Binder variants against a ubiquinone-binding protein

An aspartate projects from a helix of the target, a ubiquinone-binding protein from Gammaproteobacteria, placing a negative charge beside the edge of a beta sheet. A 69-residue minibinder is modelled against this site. All structures and outcomes here are computed, so every statement about binding is a prediction rather than a measurement.

Target sequence: MTTLSRHAIVGYTPAQMYRLVNDIDLYPQFLPWCRDSQILDQNEVEIIASISIAKGPLQHSFTTRNVLQHNESMEMTLINGPFKRLYGRWQFIPHDGEHGCHIKLEIDFEFSSKLIAIALDPIFTQIASSLVDAFCQRASQLYGHNSD

Starting binder sequence: MLTFEEFPKIAKPIIERLKREGYRFLYYFAELNKDGLVSEMKLVFIRNDGSSEKRVRIYFEGDELKIEE

In silico complex, binder last:
Amino acid sequence: MTTLSRHAIVGYTPAQMYRLVNDIDLYPQFLPWCRDSQILDQNEVEIIASISIAKGPLQHSFTTRNVLQHNESMEMTLINGPFKRLYGRWQFIPHDGEHGCHIKLEIDFEFSSKLIAIALDPIFTQIASSLVDAFCQRASQLYGHNSD
Amino acid sequence: MLTFEEFPKIAKPIIERLKREGYRFLYYFAELNKDGLVSEMKLVFIRNDGSSEKRVRIYFEGDELKIEE
């Protein structure tokens, strides 16, 4: 089982950062490992989404349930995929009186086969480790820089 | 090792220096270990003319603080 925790402080609001993470169907535009993504069902409190990964030997799709607290959090659990377990939780916390956001991401995962895990665990770890940075980079591209 | 809340004290002099060198600070992010302490941090900047991105990596090697630009 692999557990990851990442934090960031950005000069964009919780709503702006939440929106980027919530827009799952746009992931292929800026996540190079994401071959395809599809929203299968959604309402105000959850999104069911399919994510297809293409990175080296990791060529797999998985389906997640994403429970939402608007502008505050998104909590991901596994519906279907090559994992024994997959859990993620995004939090978007207002940054102390400024027009900014403290982002927290926690991810736990384990592939369903120990043999497959030897090859795929490092690759998915690299993907998961890069998520916060990738979304922060995307935010800077979409929302601009304060002195633009 | 430091907590996420303590790390800005180390980052602030670096941010002020790069600001004088023609960069704007964009964001930083941190990897935390199982005890909630920062194992690695990256500071992300853009040149004022928008031409390039600069990243500064901050981590500990034993007791020694390492800064990679």

That aspartate is Asp133. Beside it, the binder's first strand and the following loop form backbone hydrogen bonds with target Ser5, H(rather, His7) and Ile9. Each step makes one or more changes to the template, meaning the best design so far.

Step 1 is F4H/R24T/F29T/I46H. In the binder's helix, Phe4 rests on target His7, Ile9 and His102. On its strands, Arg24 meets target Ser147 and Asp148, Phe29 meets Ala8 and Asp133, and Ile46 meets His145. How is this variant predicted to fare against the template?

Result: About equally, so the template stays. His4 and Thr24 only graze the target, Thr29 still touches Asp133, and His46 still touches His145. The lost contacts, including the salt bridge to Asp148, seem dispensable in this combination.

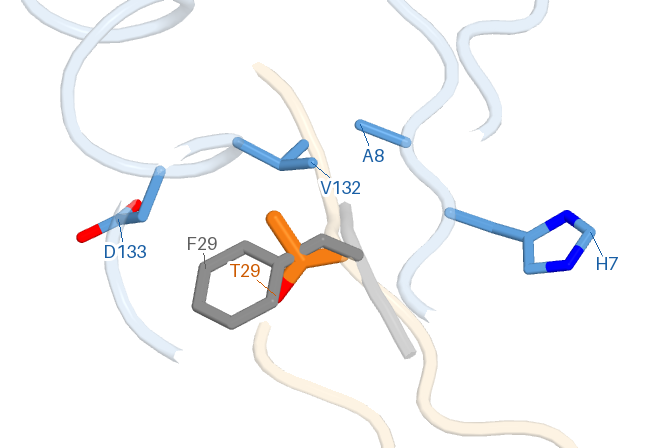
F29T is shown with the old side chain in gray, the new one in orange, and target His7, Ala8, Val132 and Asp133 in blue. In every panel, a dashed line is a polar contact in that particular model; a bond that most other predictions lack is treated as absent in the text.

Step 2 is Y27D/F29Q/E31D/E53W. On the binder's first strand, Tyr27 lies against target Val10 and Cys136 and hydrogen-bonds to Asp133, Phe29 covers Ala8 and Asp133, and Glu31 forms a salt bridge with Arg6. Glu53, on the third strand, brushes target Gln137. True or false: these changes are predicted to favor binding?

Result: False; they are predicted to disfavor it. The variant cannot be placed reliably on the target. One possible cause is that Asp27 replaces a ring with a negative charge near target Asp133.

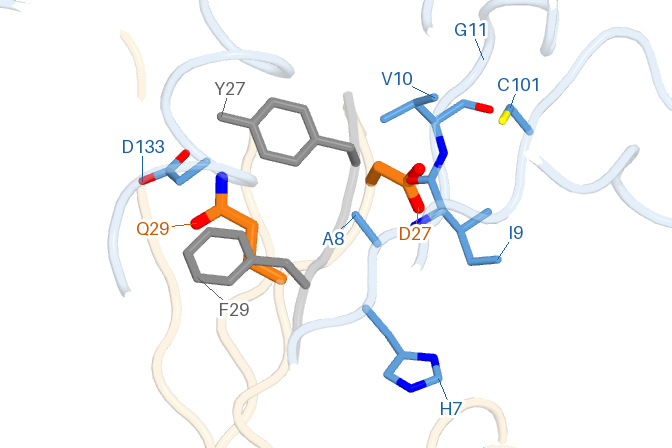
Y27D/F29Q is overlaid on the template's pose, near target Ala8, Val10 and Asp133.

Step 3, Y27V/F29K/A30Y/E31Q, replaces the same first-strand side chains facing target Val10, Asp133 and Arg6, along with Ala30, whose backbone pairs with target His7. Is predicted binding impaired?

Result: Yes, it is impaired, and the starting design remains the template. No dependable binding geometry emerges. Losing both aromatic rings and the charge of Glu31 may contribute, but the individual effects cannot be separated.

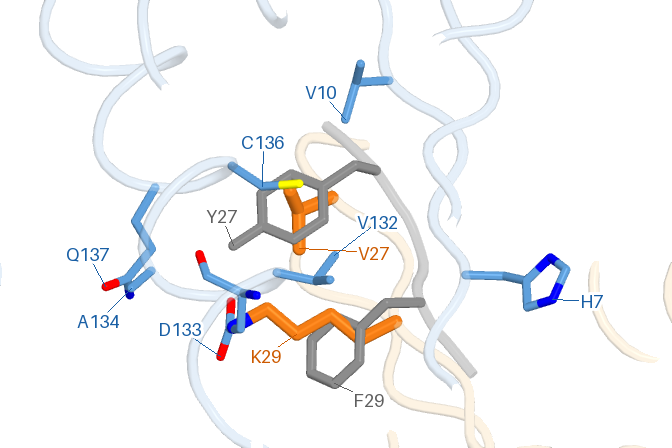
Y27V/F29K is overlaid on the template's pose, near target Val10, Asp133 and Cys136.

Step 4 is Y28L/L32E. Binder Tyr28 pairs its backbone with target Ile9 and leans on that residue. Leu32, in the loop after the strand, pairs with target Ser5 and touches His7. How does the variant fare in the prediction?

Result: Far better, and it becomes the template. Leu28 keeps the Ile9 contacts. Glu32 keeps those of its predecessor, adding packing against Ser5 and a hydrogen bond to His7, while binder Tyr27 engages target Asp133 more fully. A carboxylate plausibly suits this polar spot, and leucine the aliphatic Ile9, but neither change is tested alone.

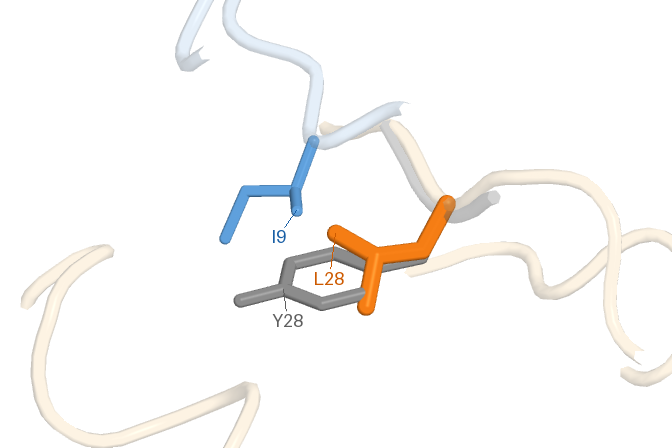
Y28L is shown beside target Ile9.

Step 5 is L26I/A30Y, both on the first strand. In the template, Leu26 touches target Ser140 and Ala30 pairs with His7. True or false: these changes should favor binding in the model?

Result: False; predicted binding is far worse. Ile26 touches target His145, and Tyr30 adds packing and a hydrogen bond to His7, but binder Phe4 loses its hold on target His7, Ala8 and His102. The new ring may compete with Phe4 for space, although L26I could also contribute.

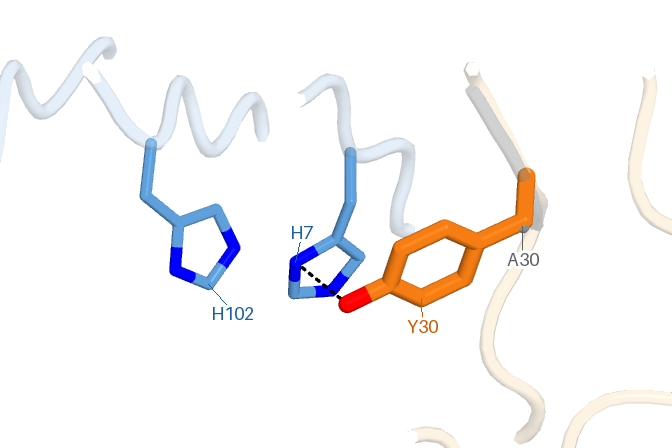
A30Y is shown with target His7 and His102.

Step 6 is Y27A. Binder Tyr27 now nestles among target Val10, Asp133, Cys136 and Gln137, hydrogen-bonding to both the side chain and backbone of Asp133. Is binding expected to suffer?

Result: Yes, severely. Ala27 only skims target Ile9 and Val10, and binder Arg55 loses its salt bridge to Asp133. Binder Phe29 picks up target Val132 and Cys136 without making up the loss. Tyrosine probably matters because its ring spans the gap between the target's strand and helix while its hydroxyl serves a polar partner.

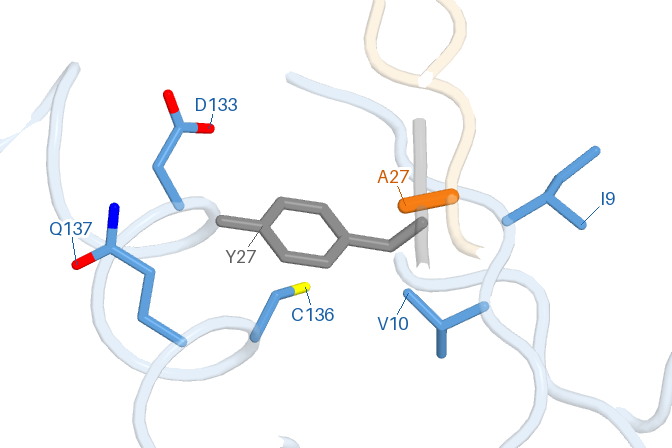
Y27A is shown among target Ile9, Val10, Asp133, Cys136 and Gln137.

Step 7 is P8L. Pro8, in the binder's helix, hardly reaches target Ile9. How does predicted binding compare with the template's?

Result: It is better, and this variant becomes the template. Leu8 settles against Ile9, although binder Phe4 loses contact with target Ala8. The longer side chain likely covers more of the hydrophobic isoleucine, and removing proline may also help the helix.

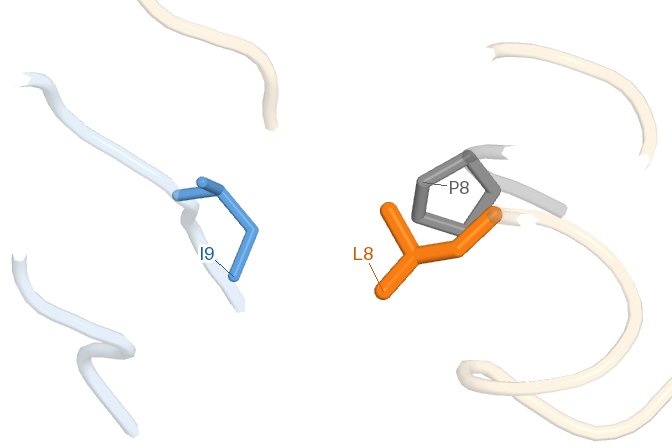
P8L is shown next to target Ile9.

Step 8 is R24L. Arg24, early in the binder's first strand, makes only glancing contact with target His145, Asn146 and Ser147. True or false: leucine here is predicted to favor binding?

Result: False; predicted binding is about the same, and the template is kept. Leu24 has no lasting contact with the target, which suggests that arginine contributes little here.

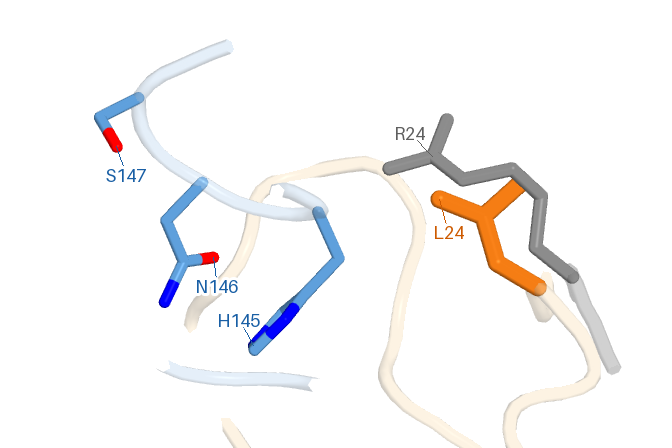
R24L is shown near target His145, Asn146 and Ser147.

Step 9 is A30L/E31W. Binder Ala30 pairs with target His7, and Glu31 makes the salt bridge to Arg6. Is modelled binding impaired?

Result: Yes, greatly. The variant finds no convincing position on the target. Removing the charge pair while adding two bulky side chains might disturb the strand pairing, but there are no reliable contacts to confirm it.

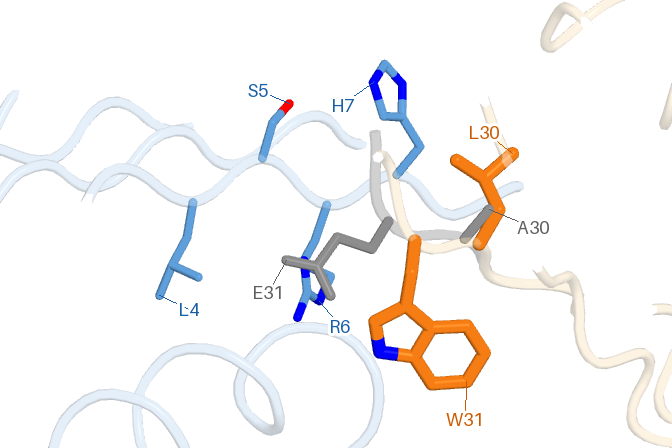
A30L/E31W is shown along target Leu4, Ser5, Arg6 and His7.

Step 10 is L28F. Binder Leu28 holds target Ile9 through both backbone pairing and side-chain contact. How is this variant expected to fare?

Result: Far worse, with no trustworthy bound arrangement. A rigid ring may fit poorly now that binder Leu8 also rests on Ile9. Size alone is an incomplete explanation, since the starting design accommodates tyrosine here.

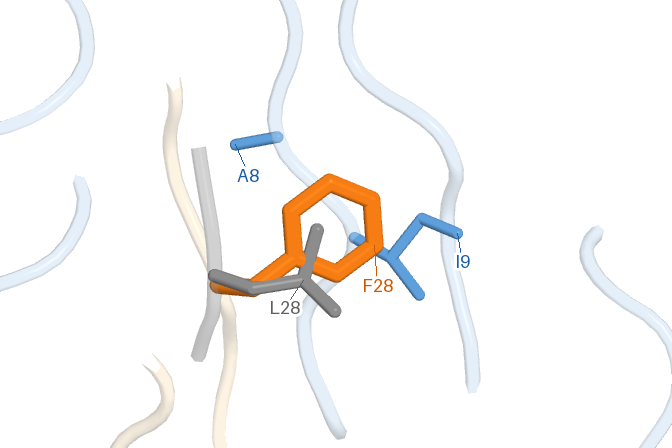
L28F is shown with target Ala8 and Ile9.

Step 11 is L8Y, replacing the binder helix leucine that lies against target Ile9. True or false: this change would favor binding in the prediction?

Result: False; predicted binding is essentially unaffected, and Leu8 stays. Tyr8 keeps the Ile9 contact and also reaches target His95, forming a hydrogen bond. Covering Ile9 appears to be the useful job, and either side chain can do it.

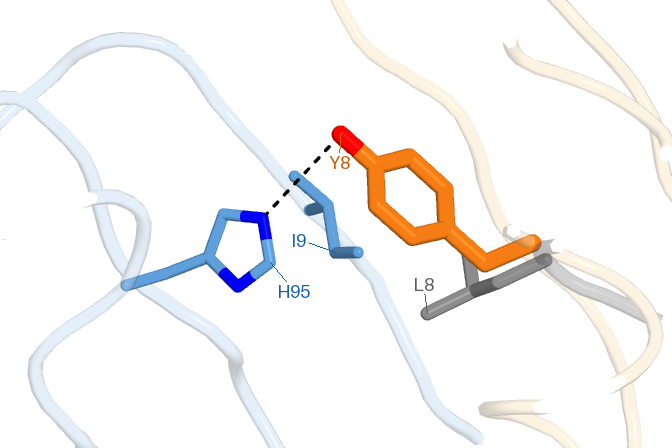
L8Y is shown with target Ile9 and His95.

Step 12 is L8M/E31V/E32Y/I46M. Binder Leu8 touches target Ile9, Glu31 pairs with Arg6, Glu32 engages Ser5 and His7, and second-strand Ile46 rests on His145. Do these changes impair predicted binding?

Result: Yes, by a wide margin. The binder's placement becomes uncertain. Losing both glutamates and their polar contacts is a plausible cause, though the methionines cannot be ruled out.

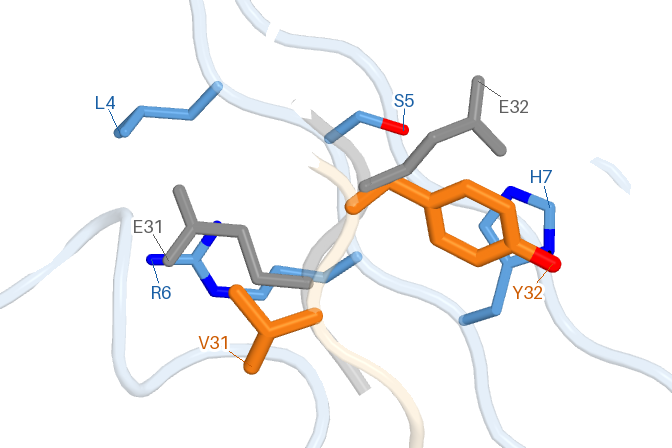
E31V/E32Y is shown along target Leu4, Ser5, Arg6 and His7.

Step 13 is L26N/L28I/A30V/E32Y. Binder Leu26 lightly touches target Val10, Gly11, Ser140 and His145, while Leu28, Ala30 and Glu32 pair with target Ile9, His7 and Ser5, respectively. How does the variant fare in the model?

Result: Far worse, and no well-defined complex is predicted. Altering side chains all along the paired segment may spoil its fit, but no single change can be blamed.

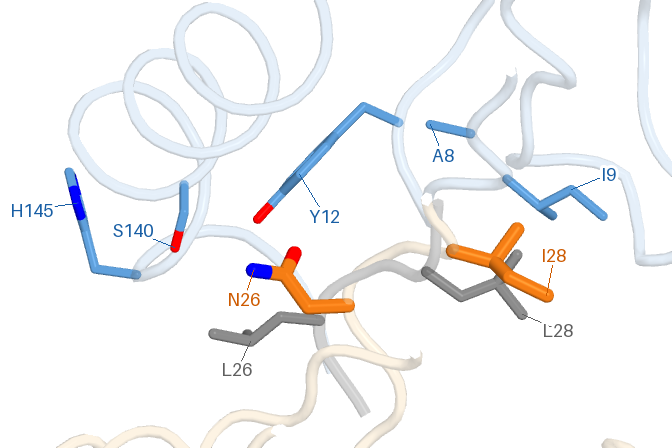
L26N/L28I is shown with target Ala8, Ile9, Tyr12, Ser140 and His145.

Step 14 is K12E. Lys12 sits in the binder's helix and makes no consistent contact with the target. True or false: reversing its charge is expected to favor binding?

Result: False; predicted binding is about unchanged, and the template stands. Glu12 also stays clear of the target, which probably explains the indifference to charge.

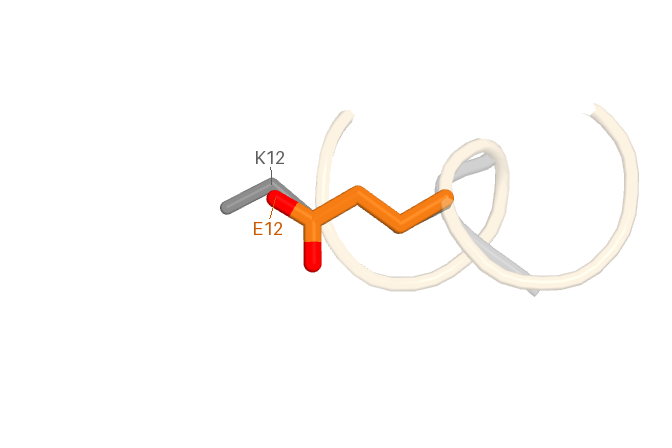
K12E is shown with no target residue close enough to draw.

Step 15 is F4T/R24L/F29S/A30W. Binder Phe4 covers target His7, Ile9 and His102, and Arg24 grazes the loop around His145. Phe29 lies on target Ala8 and Asp133, and Ala30 pairs with His7. Is predicted binding impaired?

Result: Not at all; it is enhanced, and this variant becomes the template. Trp30 keeps the backbone pairing and spreads over target His7, Ala8 and Ile9, while Thr4 is out of steady contact. Ser29 hydrogen-bonds to target Arg6 and Asp133. Binder Lys42 replaces Arg55 as the salt-bridge partner of Asp133, though it lies near the like charge of Arg6, and Glu31 no longer rests against Arg6.

Shrinking Phe4 may free room for a large residue at position 30, which would fit the poor showing of tyrosine, leucine and valine there while Phe4 is present. This remains an inference, because the changes arrive together.

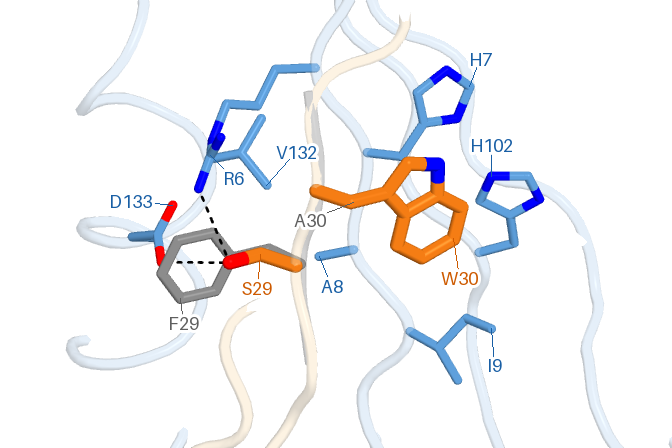
F29S/A30W is shown with target Arg6, His7, Ala8, Ile9 and Asp133.

Step 16 is L24A/L26I. On the binder's first strand, Leu24 skims target His145, Asn146 and Ser147, and Leu26 leans on His145. How is the variant predicted to fare against the template?

Result: About equally, so the changes are not kept. Ala24 and Ile26 both touch His145, suggesting that this target loop accepts various nonpolar side chains.

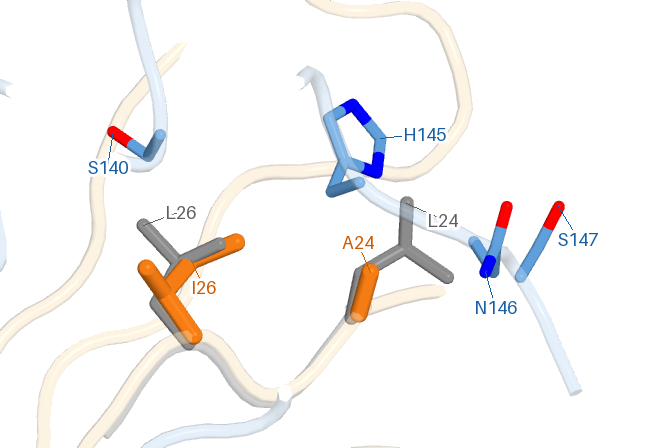
L24A/L26I is shown with target Ser140, His145, Asn146 and Ser147.

The best design overall is the one from step 15. It carries F4T/P8L/R24L/Y28L/F29S/A30W/L32E, has a confidently modelled interface, and is predicted to bind far better than the start.

Final binder sequence: MLTTEEFLKIAKPIIERLKREGYLFLYLSWEENKDGLVSEMKLVFIRNDGSSEKRVRIYFEGDELKIEE

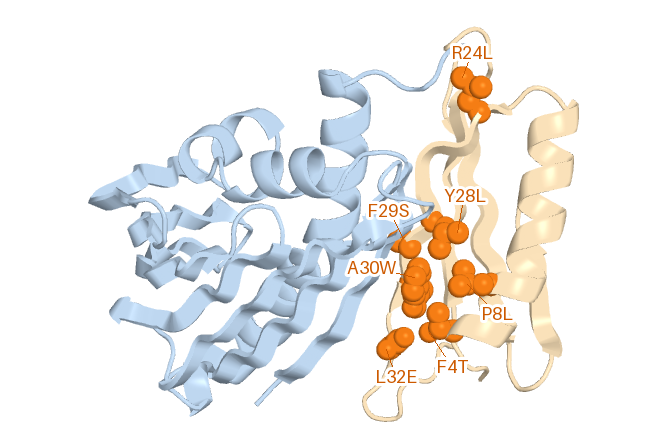
The whole final complex shows the target in pale blue, the binder in pale orange, and side chains that differ from the start as orange spheres.

What, then, does this target want from a binder? The predictions favor a backbone paired with target Ile9, His7 and Ser5 through binder positions 28, 30 and 32. They favor tyrosine at 27, reaching between target Val10 and the Asp133 helix, and leucine at 28 against Ile9, supported by leucine or tyrosine at 8. With the weaker evidence of combined changes, they also favor glutamate at 32 beside target His7, serine at 29 between Arg6 and Asp133, and tryptophan at 30 together with a small residue at 4. A nearby lysine or arginine can complement the charge of Asp133.

Binder positions 12 and 24 appear tolerant, as do 26 and 46 in some combinations. The predictions argue against trimming Tyr27, putting phenylalanine at 28, enlarging position 30 while Phe4 remains, and combinations that trade the glutamates at 31 and 32 for hydrophobic or aromatic side chains.